# Reading a minibinder's interface with an E. coli recombinase

Target, a recombinase family protein from Escherichia coli: MSQKYLIRIAELESQLRQKDQQLSLVEETEAFLRSALARAEEKIEEDEREIEHLRAQIEKLRRMLFGTLVVPKLDRLARSVPDARGIADILQTRGAKLALGDSIYDPTDPMGKMFFNILATFAEFEGDLIRLRTKEGMAVARSKGKLKGKQPKLSEKQQKELCRMRDTGQYSISDLAELFTVSRATVYRTLSRGQK

Starting binder, 80 residues in three helices: GDEEFRDFMEILEDMFDGLYAIRARYGDDPDREVELMRERHDEFKDMLRLALGPERVNDEYVEALDGLLEQLLREIDALR

Predicted starting complex, target first:
């Protein structure tokens, strides 16, 4: 009777020592894993700070690389983009403004937004008519100065003669612009006013 | 064609030259600024109709252009 219980007590004591040893190992393993987790969390925080720093550097470099796109004459700009839907996206994505003539069109500004939206609307309505050409903008600067600027307003008599000449069917818009030394836009304005 | 696109761009540039001038001169007189911008936009549409023709400057296109002006006017007003 008592011998059976002594054998059982010895077995239980052996099992207890084994479990104590296993618990000690688990505690050591837990301490190692807790330390490893803390190091991983520090690395994540360091990486997050580095990402934020790199993003700031990229934005600074973009501002240095992408400034204002200068285009003296827009008909060259239009030939490089078949779908003007992308013009605002390209300039907005690159953080660029468009300098055209005496005006600067900023896609984040209400006036610039309207400019690019009118251009996009025209392109969608006319299909693939619009193309963007940045390389040739410098070559066109001199022709713009020839037709614009300090030209005097057309007199009332000149306006009536311009309209009369157009009504004959013998003169193109280009002919009238050259003959009266005004822009094509001024010819169209004069004609539109004459029809009222 | 290429001539029609050139005319469109000249007319567009001319309109915005006018809008910027109106803002510079009448920016602190909101009612006058809006009146002049609407007048300039109406002339812009008339000039486009002459350059591109009434078939291409149709009612849908004009409605889109008018919507863009109204958006501009709302955004300018919001900045005051």
């Amino acid at each position: 009777m008592s011998q059976k219980y002594l054998i059982r007590i010895a077995e239980l004591e052996s099992q207890l020592r084994q479990k104590d040893q296993q618990l000690s190992l688990v505690e050591e393993t837990e301490a190692f894993l807790r330390s490893a987790l803390a190091r991983a969390e520090e690395k994540i925080e360091e990486d997050e700070r580095e990402i934020e720093h790199l993003r700031a550097q990229i934005e600074k470099l973009r501002r240095m690389l992408f400034g204002t796109l200068v285009v003296p004459k827009l008909d060259r700009l239009a030939r490089s983009v078949p779908d003007a839907r992308g013009i605002a996206d390209i300039l907005q994505t690159r953080g660029a403004k468009l300098a055209l003539g005496d005006s600067i069109y900023d896609p984040t500004d209400p006036m610039g937004k309207m400019f690019f939206n009118i251009l996009a609307t025209f392109a969608e309505f006319e299909g693939d008519l619009i193309r963007l050409r940045t390389k040739e903008g410098m070559a066109v600067a001199r022709s713009k100065g020839k037709l614009k600027g300090k030209q005097p307003k057309l007199s009332e008599k000149q306006q009536k003669e311009l309209c009369r000449m157009r009504d004959t069917g013998q003169y193109s818009i280009s002919d009238l612009a050259e003959l009266f030394t005004v822009s094509r836009a001024t010819v169209y304005r004069t004609l539109s006013r004459g029809q009222k | 064609g290429d001539e029609e696109f050139r005319d469109f761009m000249e007319i567009l540039e001319d309109m915005f030259d006018g809008l910027y001038a109106i803002r510079a001169r009448y920016g602190d007189d909101p009612d006058r600024e809006v009146e002049l911008m609407r007048e300039r936009h109406d002339e812009f549409k008339d000039m486009l109709r002459l350059a591109l023709g009434p078939e291409r400057v149709n009612d849908e296109y004009v409605e889109a252009l008018d919507g863009l002006l109204e958006q501009l006017l709302r955004e300018i007003d919001a900045l005051r």

The site is mostly helical. It includes a hydrophobic stretch from target Met111 to Phe125, a strand around Ile104, a loop at Ala78 to Ser80, and an arginine-rich helix bearing Tyr188. No binder here has been made or tested, and all structures and binding effects are predictions. Every edit is to the binder, and each trial starts from the running best.

## The edges and the aromatic contacts

Trial 1. How would you characterise the predicted impact of Tyr20→Arg + Leu50→Ile + Leu68→Met on the bound state?

Result: It is essentially unaltered, so the starting design stays. In helix 1, Arg20 only grazes the target strand, losing tyrosine's packing and its hydrogen bond to the Ile104 backbone. Ile50 in helix 2 adds target Gln195 to its neighbours, and Met68 in helix 3 adds target Met114. Losses and gains may cancel.

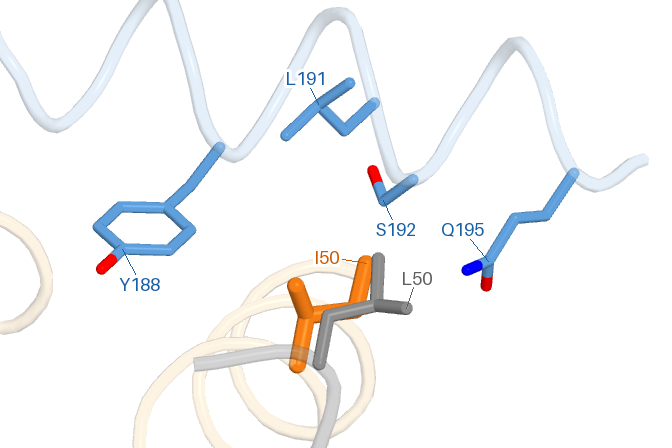
Leu50→Ile beside Tyr188, Leu191, Ser192 and Gln195, with the old side chain gray, the new one orange and target residues blue. Each close-up shows one of several predicted models, with close polar atoms joined by dashes; the description keeps to bonds found in a majority of the models.

Trial 2. True or false: Phe5→Tyr + Glu13→Met + Leu68→Asp would boost predicted affinity.

Result: True, and all three edits enter the running best. In helix 1, Tyr5 extends phenylalanine's contact with target Ala78 along to Val81. Met13 gives up a salt bridge to target Lys144 but stays against Leu100, plausibly a better partner for a nonpolar chain. Asp68 keeps target Ile118 and loses Asn117. No edit can be credited alone.

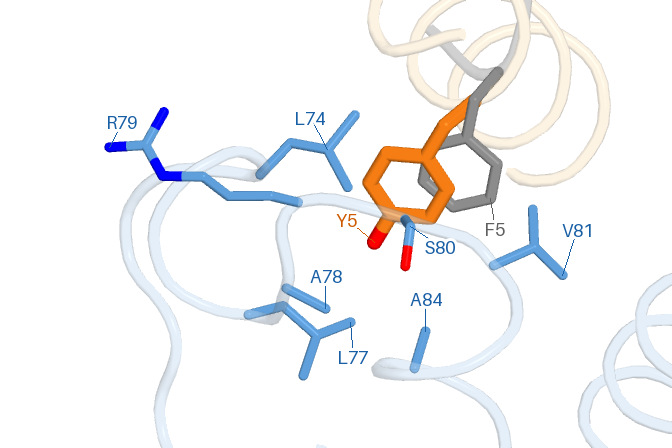
Phe5→Tyr beside target Leu74 and the Ala78 to Val81 segment.

Trial 3. Is the Tyr61→Phe variant expected to keep, gain or lose binding?

Result: It is likely to gain binding, and Phe61 is carried forward. Both rings pack from helix 3 against target Thr121, Phe122 and Phe125, so shedding a hydroxyl in greasy surroundings may be the benefit. Binder Ala64 also meets Phe125 now, and binder Tyr5 hydrogen-bonds to the target's Leu74 backbone.

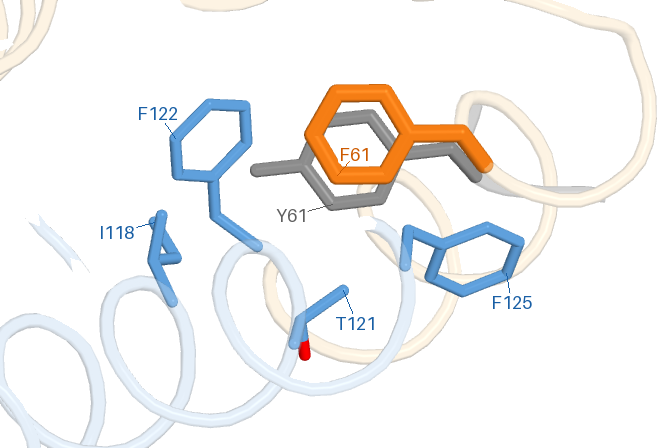
Tyr61→Phe among target Ile118, Thr121, Phe122 and Phe125.

## Helix 3 and the polar rim

Trial 4. What is the modelled effect of Gln71→Leu on the bound state?

Result: There is little change, and Gln71 stays. Either side chain only brushes target Lys113 and Asn117 from helix 3, probably leaving leucine little to bury.

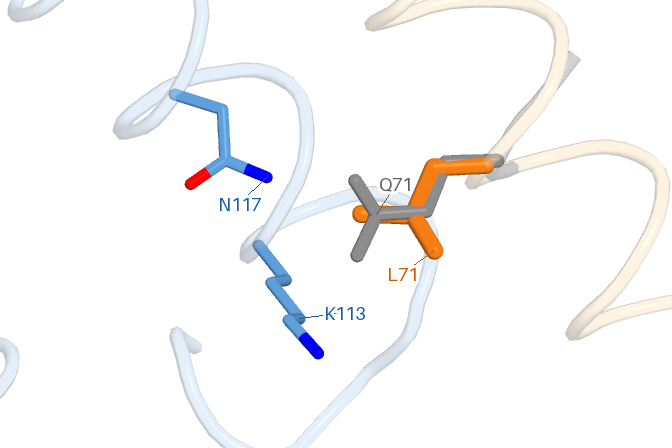
Gln71→Leu near target Lys113 and Asn117.

Trial 5. True or false: Asp17→Ser + Glu43→Trp would raise computed affinity.

Result: False; it stays level, and neither edit is kept. Helix 1 loses Asp17's hydrogen bond to target Ser103, and helix 2 loses Glu43's salt bridges to target Arg189 and Arg193. Neither replacement finds a steady partner. These polar links seem dispensable, although binder Tyr20 re-engages the strand and may compensate.

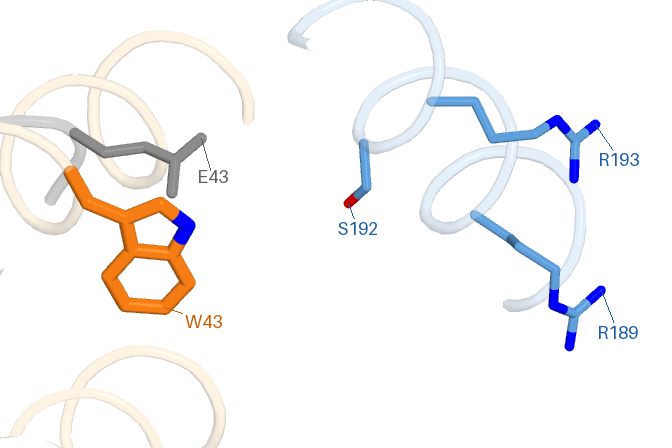
Glu43→Trp near target Arg189, Ser192 and Arg193.

Trial 6. Should we expect Asn58→Asp + Asp68→Leu to keep, gain or lose binding?

Result: Binding is predicted to hold, and the running best stands. Loop position 58 hardly reaches target Phe125 either way. Asp68 by now packs against target Asn117 and Ile118 and hydrogen-bonds to Thr121; leucine keeps only the packing. This tolerance suggests that Asp68 is not the main source of the gain in trial 2.

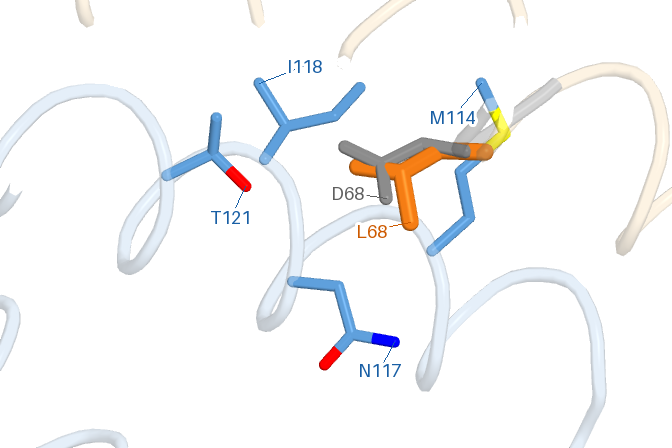
Asp68→Leu beside target Met114, Asn117, Ile118 and Thr121.

Trial 7. How does Leu79→Phe affect the predicted bound state?

Result: It is much the same, so Leu79 remains. At the end of helix 3, both side chains rest on target Pro110, and the larger ring finds no further partner.

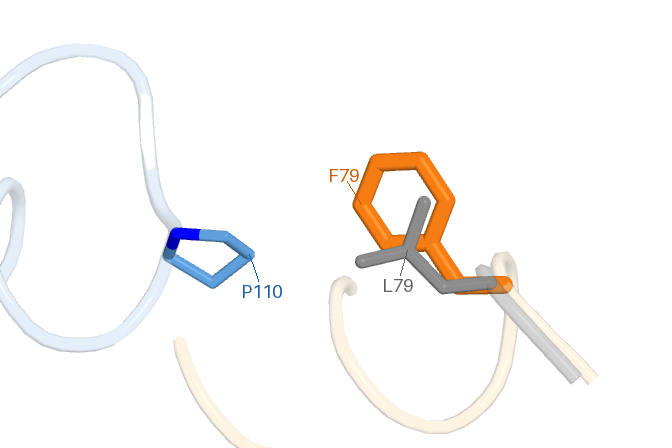
Leu79→Phe against target Pro110.

Trial 8. True or false: Asp17→Asn + Leu65→Glu would strengthen modelled binding.

Result: False; it falls sharply, and both edits are discarded. The binder shifts, and Asn17 leaves target Ser103 to skim Val71 and Asp75. In helix 3, Glu65 loses leucine's hold on target Ile118, as does binder Phe44. Since trial 5 tolerates losing the Ser103 bond, a charge placed against hydrophobic Ile118 is the likelier cause, though it is not tested alone.

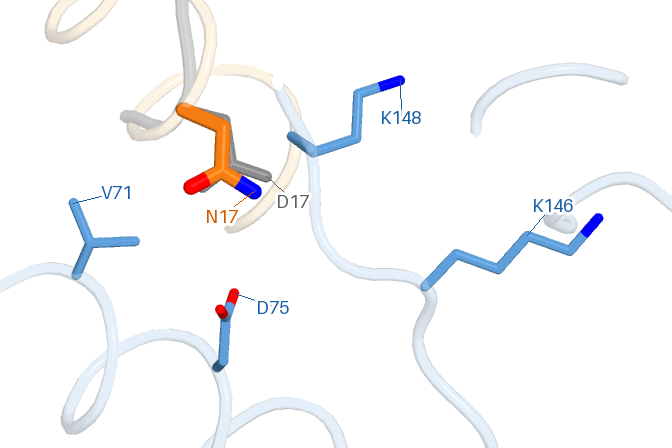
Asp17→Asn, with the old binder laid onto the new pose, near target Val71, Asp75, Lys146 and Lys148.

Trial 9. Is Met47→Leu + Glu75→Arg expected to keep, gain or lose binding?

Result: It is likely to keep it, and neither edit is adopted. In helix 2, Leu47 retains target Tyr188 and Arg189 but loses Ala185. In helix 3, Arg75 still touches target Pro110 but turns a salt bridge with Lys113 into a meeting of like charges. Water may screen that repulsion.

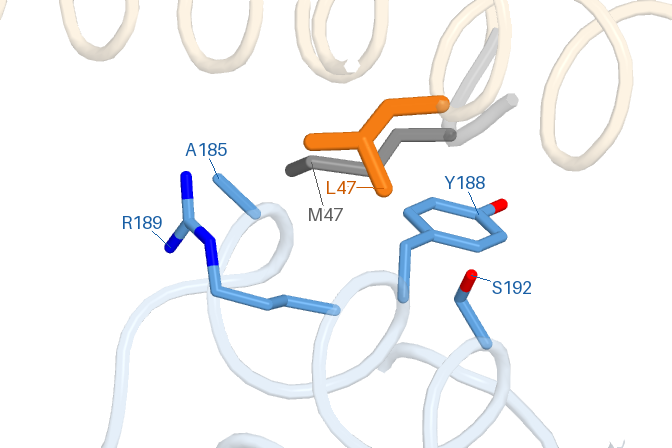
Met47→Leu beside target Ala185, Tyr188, Arg189 and Ser192.

## Helix 1 and the loop after helix 2

Trial 10. How would you describe the computed impact of Glu4→Tyr + Phe16→Tyr on the bound state?

Result: It is stabilised, and both edits join the running best. Tyr16 keeps phenylalanine's packing on target Tyr105, Met111 and Phe115, gives up Met114 and Ile118, and hydrogen-bonds to the Ile104 backbone. Binder Met15 and Leu19 take up Met114. Position 4 has no steady target contact either way, so Tyr16 is the more plausible contributor, though the pair is never separated.

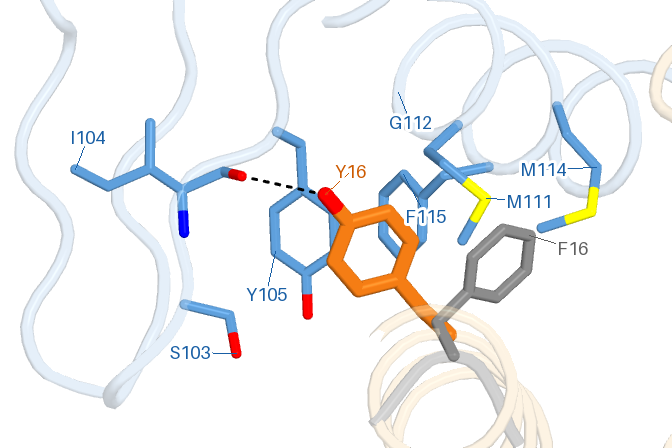
Phe16→Tyr among target Ile104, Tyr105, Met111, Met114 and Phe115.

Trial 11. True or false: Arg6→His + Leu36→Met + Arg56→Ala would improve predicted affinity.

Result: False; it stays level, and none is retained. In helix 1, His6 escapes arginine's like-charge encounter with target Arg184, packs on Leu74 and hydrogen-bonds to Asp75. Position 36 in helix 2 remains out of contact, and loop residue Ala56 still touches target Leu129. The contacts do not explain the lack of a gain.

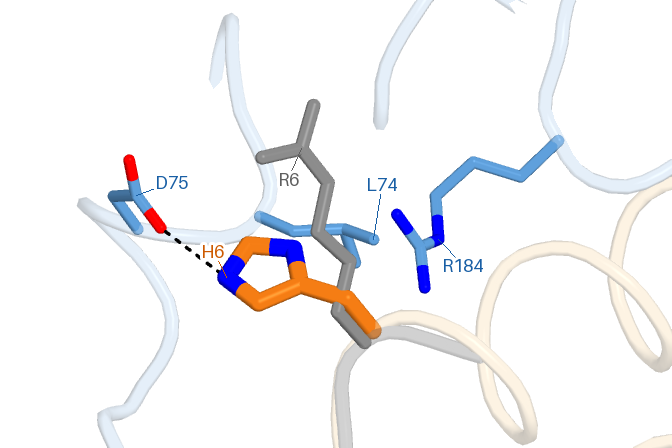
Arg6→His near target Leu74, Asp75 and Arg184.

Trial 12. Would Leu12→Ile + Arg32→Met + Leu79→Phe be expected to keep, gain or lose binding?

Result: It is likely to lose binding, so all three are dropped. Ile12 keeps target Phe115 but loses Ile118, while Phe79 now leaves target Pro110. Position 32 in helix 2 makes no steady target contact either way. Because Phe79 is tolerated in trial 7, suspicion falls on Ile12, whose branching near the backbone may fit poorly, but this remains an inference.

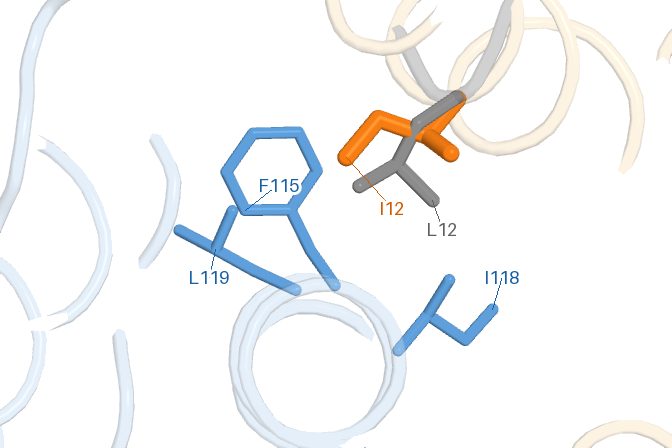
Leu12→Ile beside target Phe115, Ile118 and Leu119.

Trial 13. What does Glu55→Asn do to the modelled bound state?

Result: It is effectively unchanged, and Glu55 stays. The loop glutamate lies against target Arg133, whereas the shorter asparagine has no lasting contact.

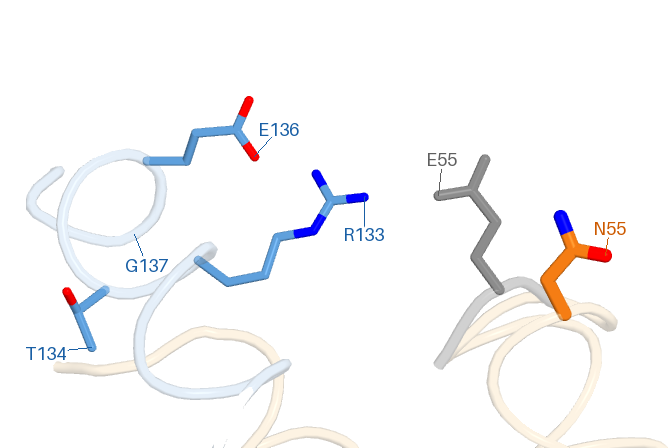
Glu55→Asn near target Arg133, Thr134, Glu136 and Gly137.

Trial 14. True or false: Glu55→Leu would increase predicted affinity.

Result: False; it stays level, and Glu55 again remains. Leucine also lets go of target Arg133. With polar and nonpolar replacements faring alike, that contact appears to contribute little.

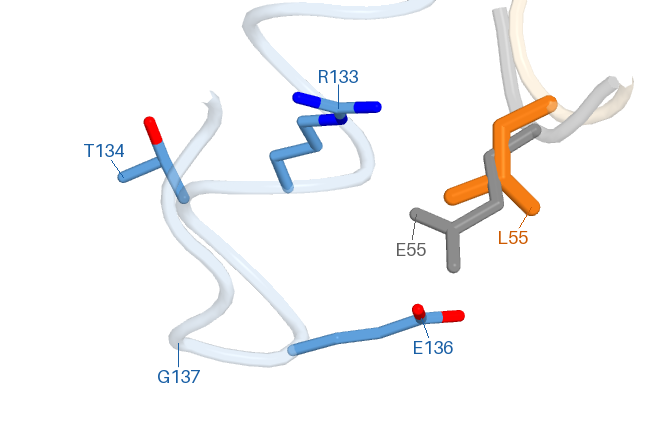
Glu55→Leu near target Arg133, Thr134, Glu136 and Gly137.

Trial 15. Is the Phe8→Tyr variant predicted to keep, gain or lose binding?

Result: It is likely to keep it, and Phe8 stays. Tyr8 holds target Phe122, reaches Val81 and hydrogen-bonds to Glu126, but leaves Ile118 and Leu119. The new bond may merely repay the lost packing.

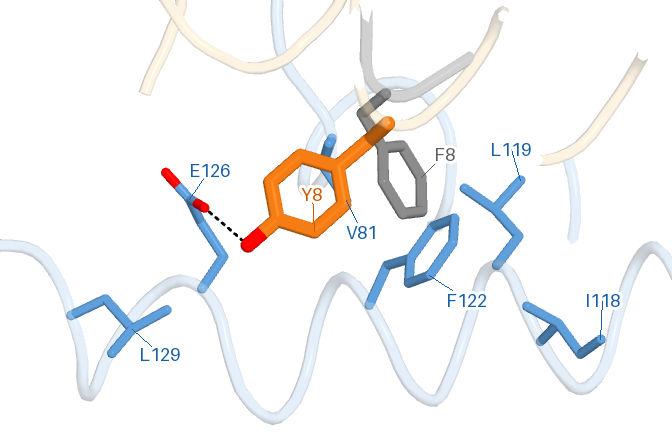
Phe8→Tyr among target Val81, Ile118, Leu119, Phe122 and Glu126.

## The whole interface

The overall best comes from trial 10 and carries Glu4→Tyr + Phe5→Tyr + Glu13→Met + Phe16→Tyr + Tyr61→Phe + Leu68→Asp. It is predicted to bind far better than the starting design, with a confidently modelled interface.

Final binder: GDEYYRDFMEILMDMYDGLYAIRARYGDDPDREVELMRERHDEFKDMLRLALGPERVNDEFVEALDGDLEQLLREIDALR

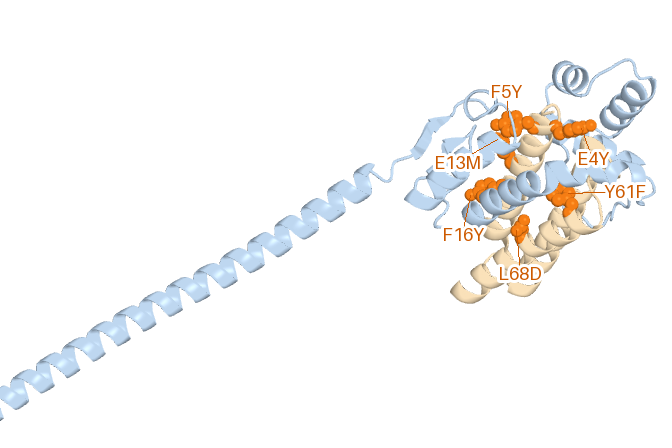
The final complex, target pale blue and binder pale orange, with side chains that differ from the start as orange spheres.

The predictions favour a nonpolar centre, with binder Phe8, Leu12, Phe44, Phe61 and Leu65 covering target Phe115, Ile118, Phe122 and Phe125. Phenylalanine over tyrosine at 61 is the only gain traced to a single edit. Binder Ile11, Met47 and Leu50 pack around target Tyr188 throughout the final model's second patch.

Tyrosine appears to suit binder positions 5 and 16, where the ring can pack while the residue bonds to target backbone, and methionine appears to suit 13, beside target Leu100 and Phe115. All three arrive with other edits, so their individual worth is uncertain.

Binder positions 43, 55, 71 and 75 tolerate changes in chemistry without a predicted gain. The modelled losses advise against a charge at 65 and, more tentatively, isoleucine at 12. Both setbacks loosen the binder's hold on target Ile118, so that residue is best kept well covered.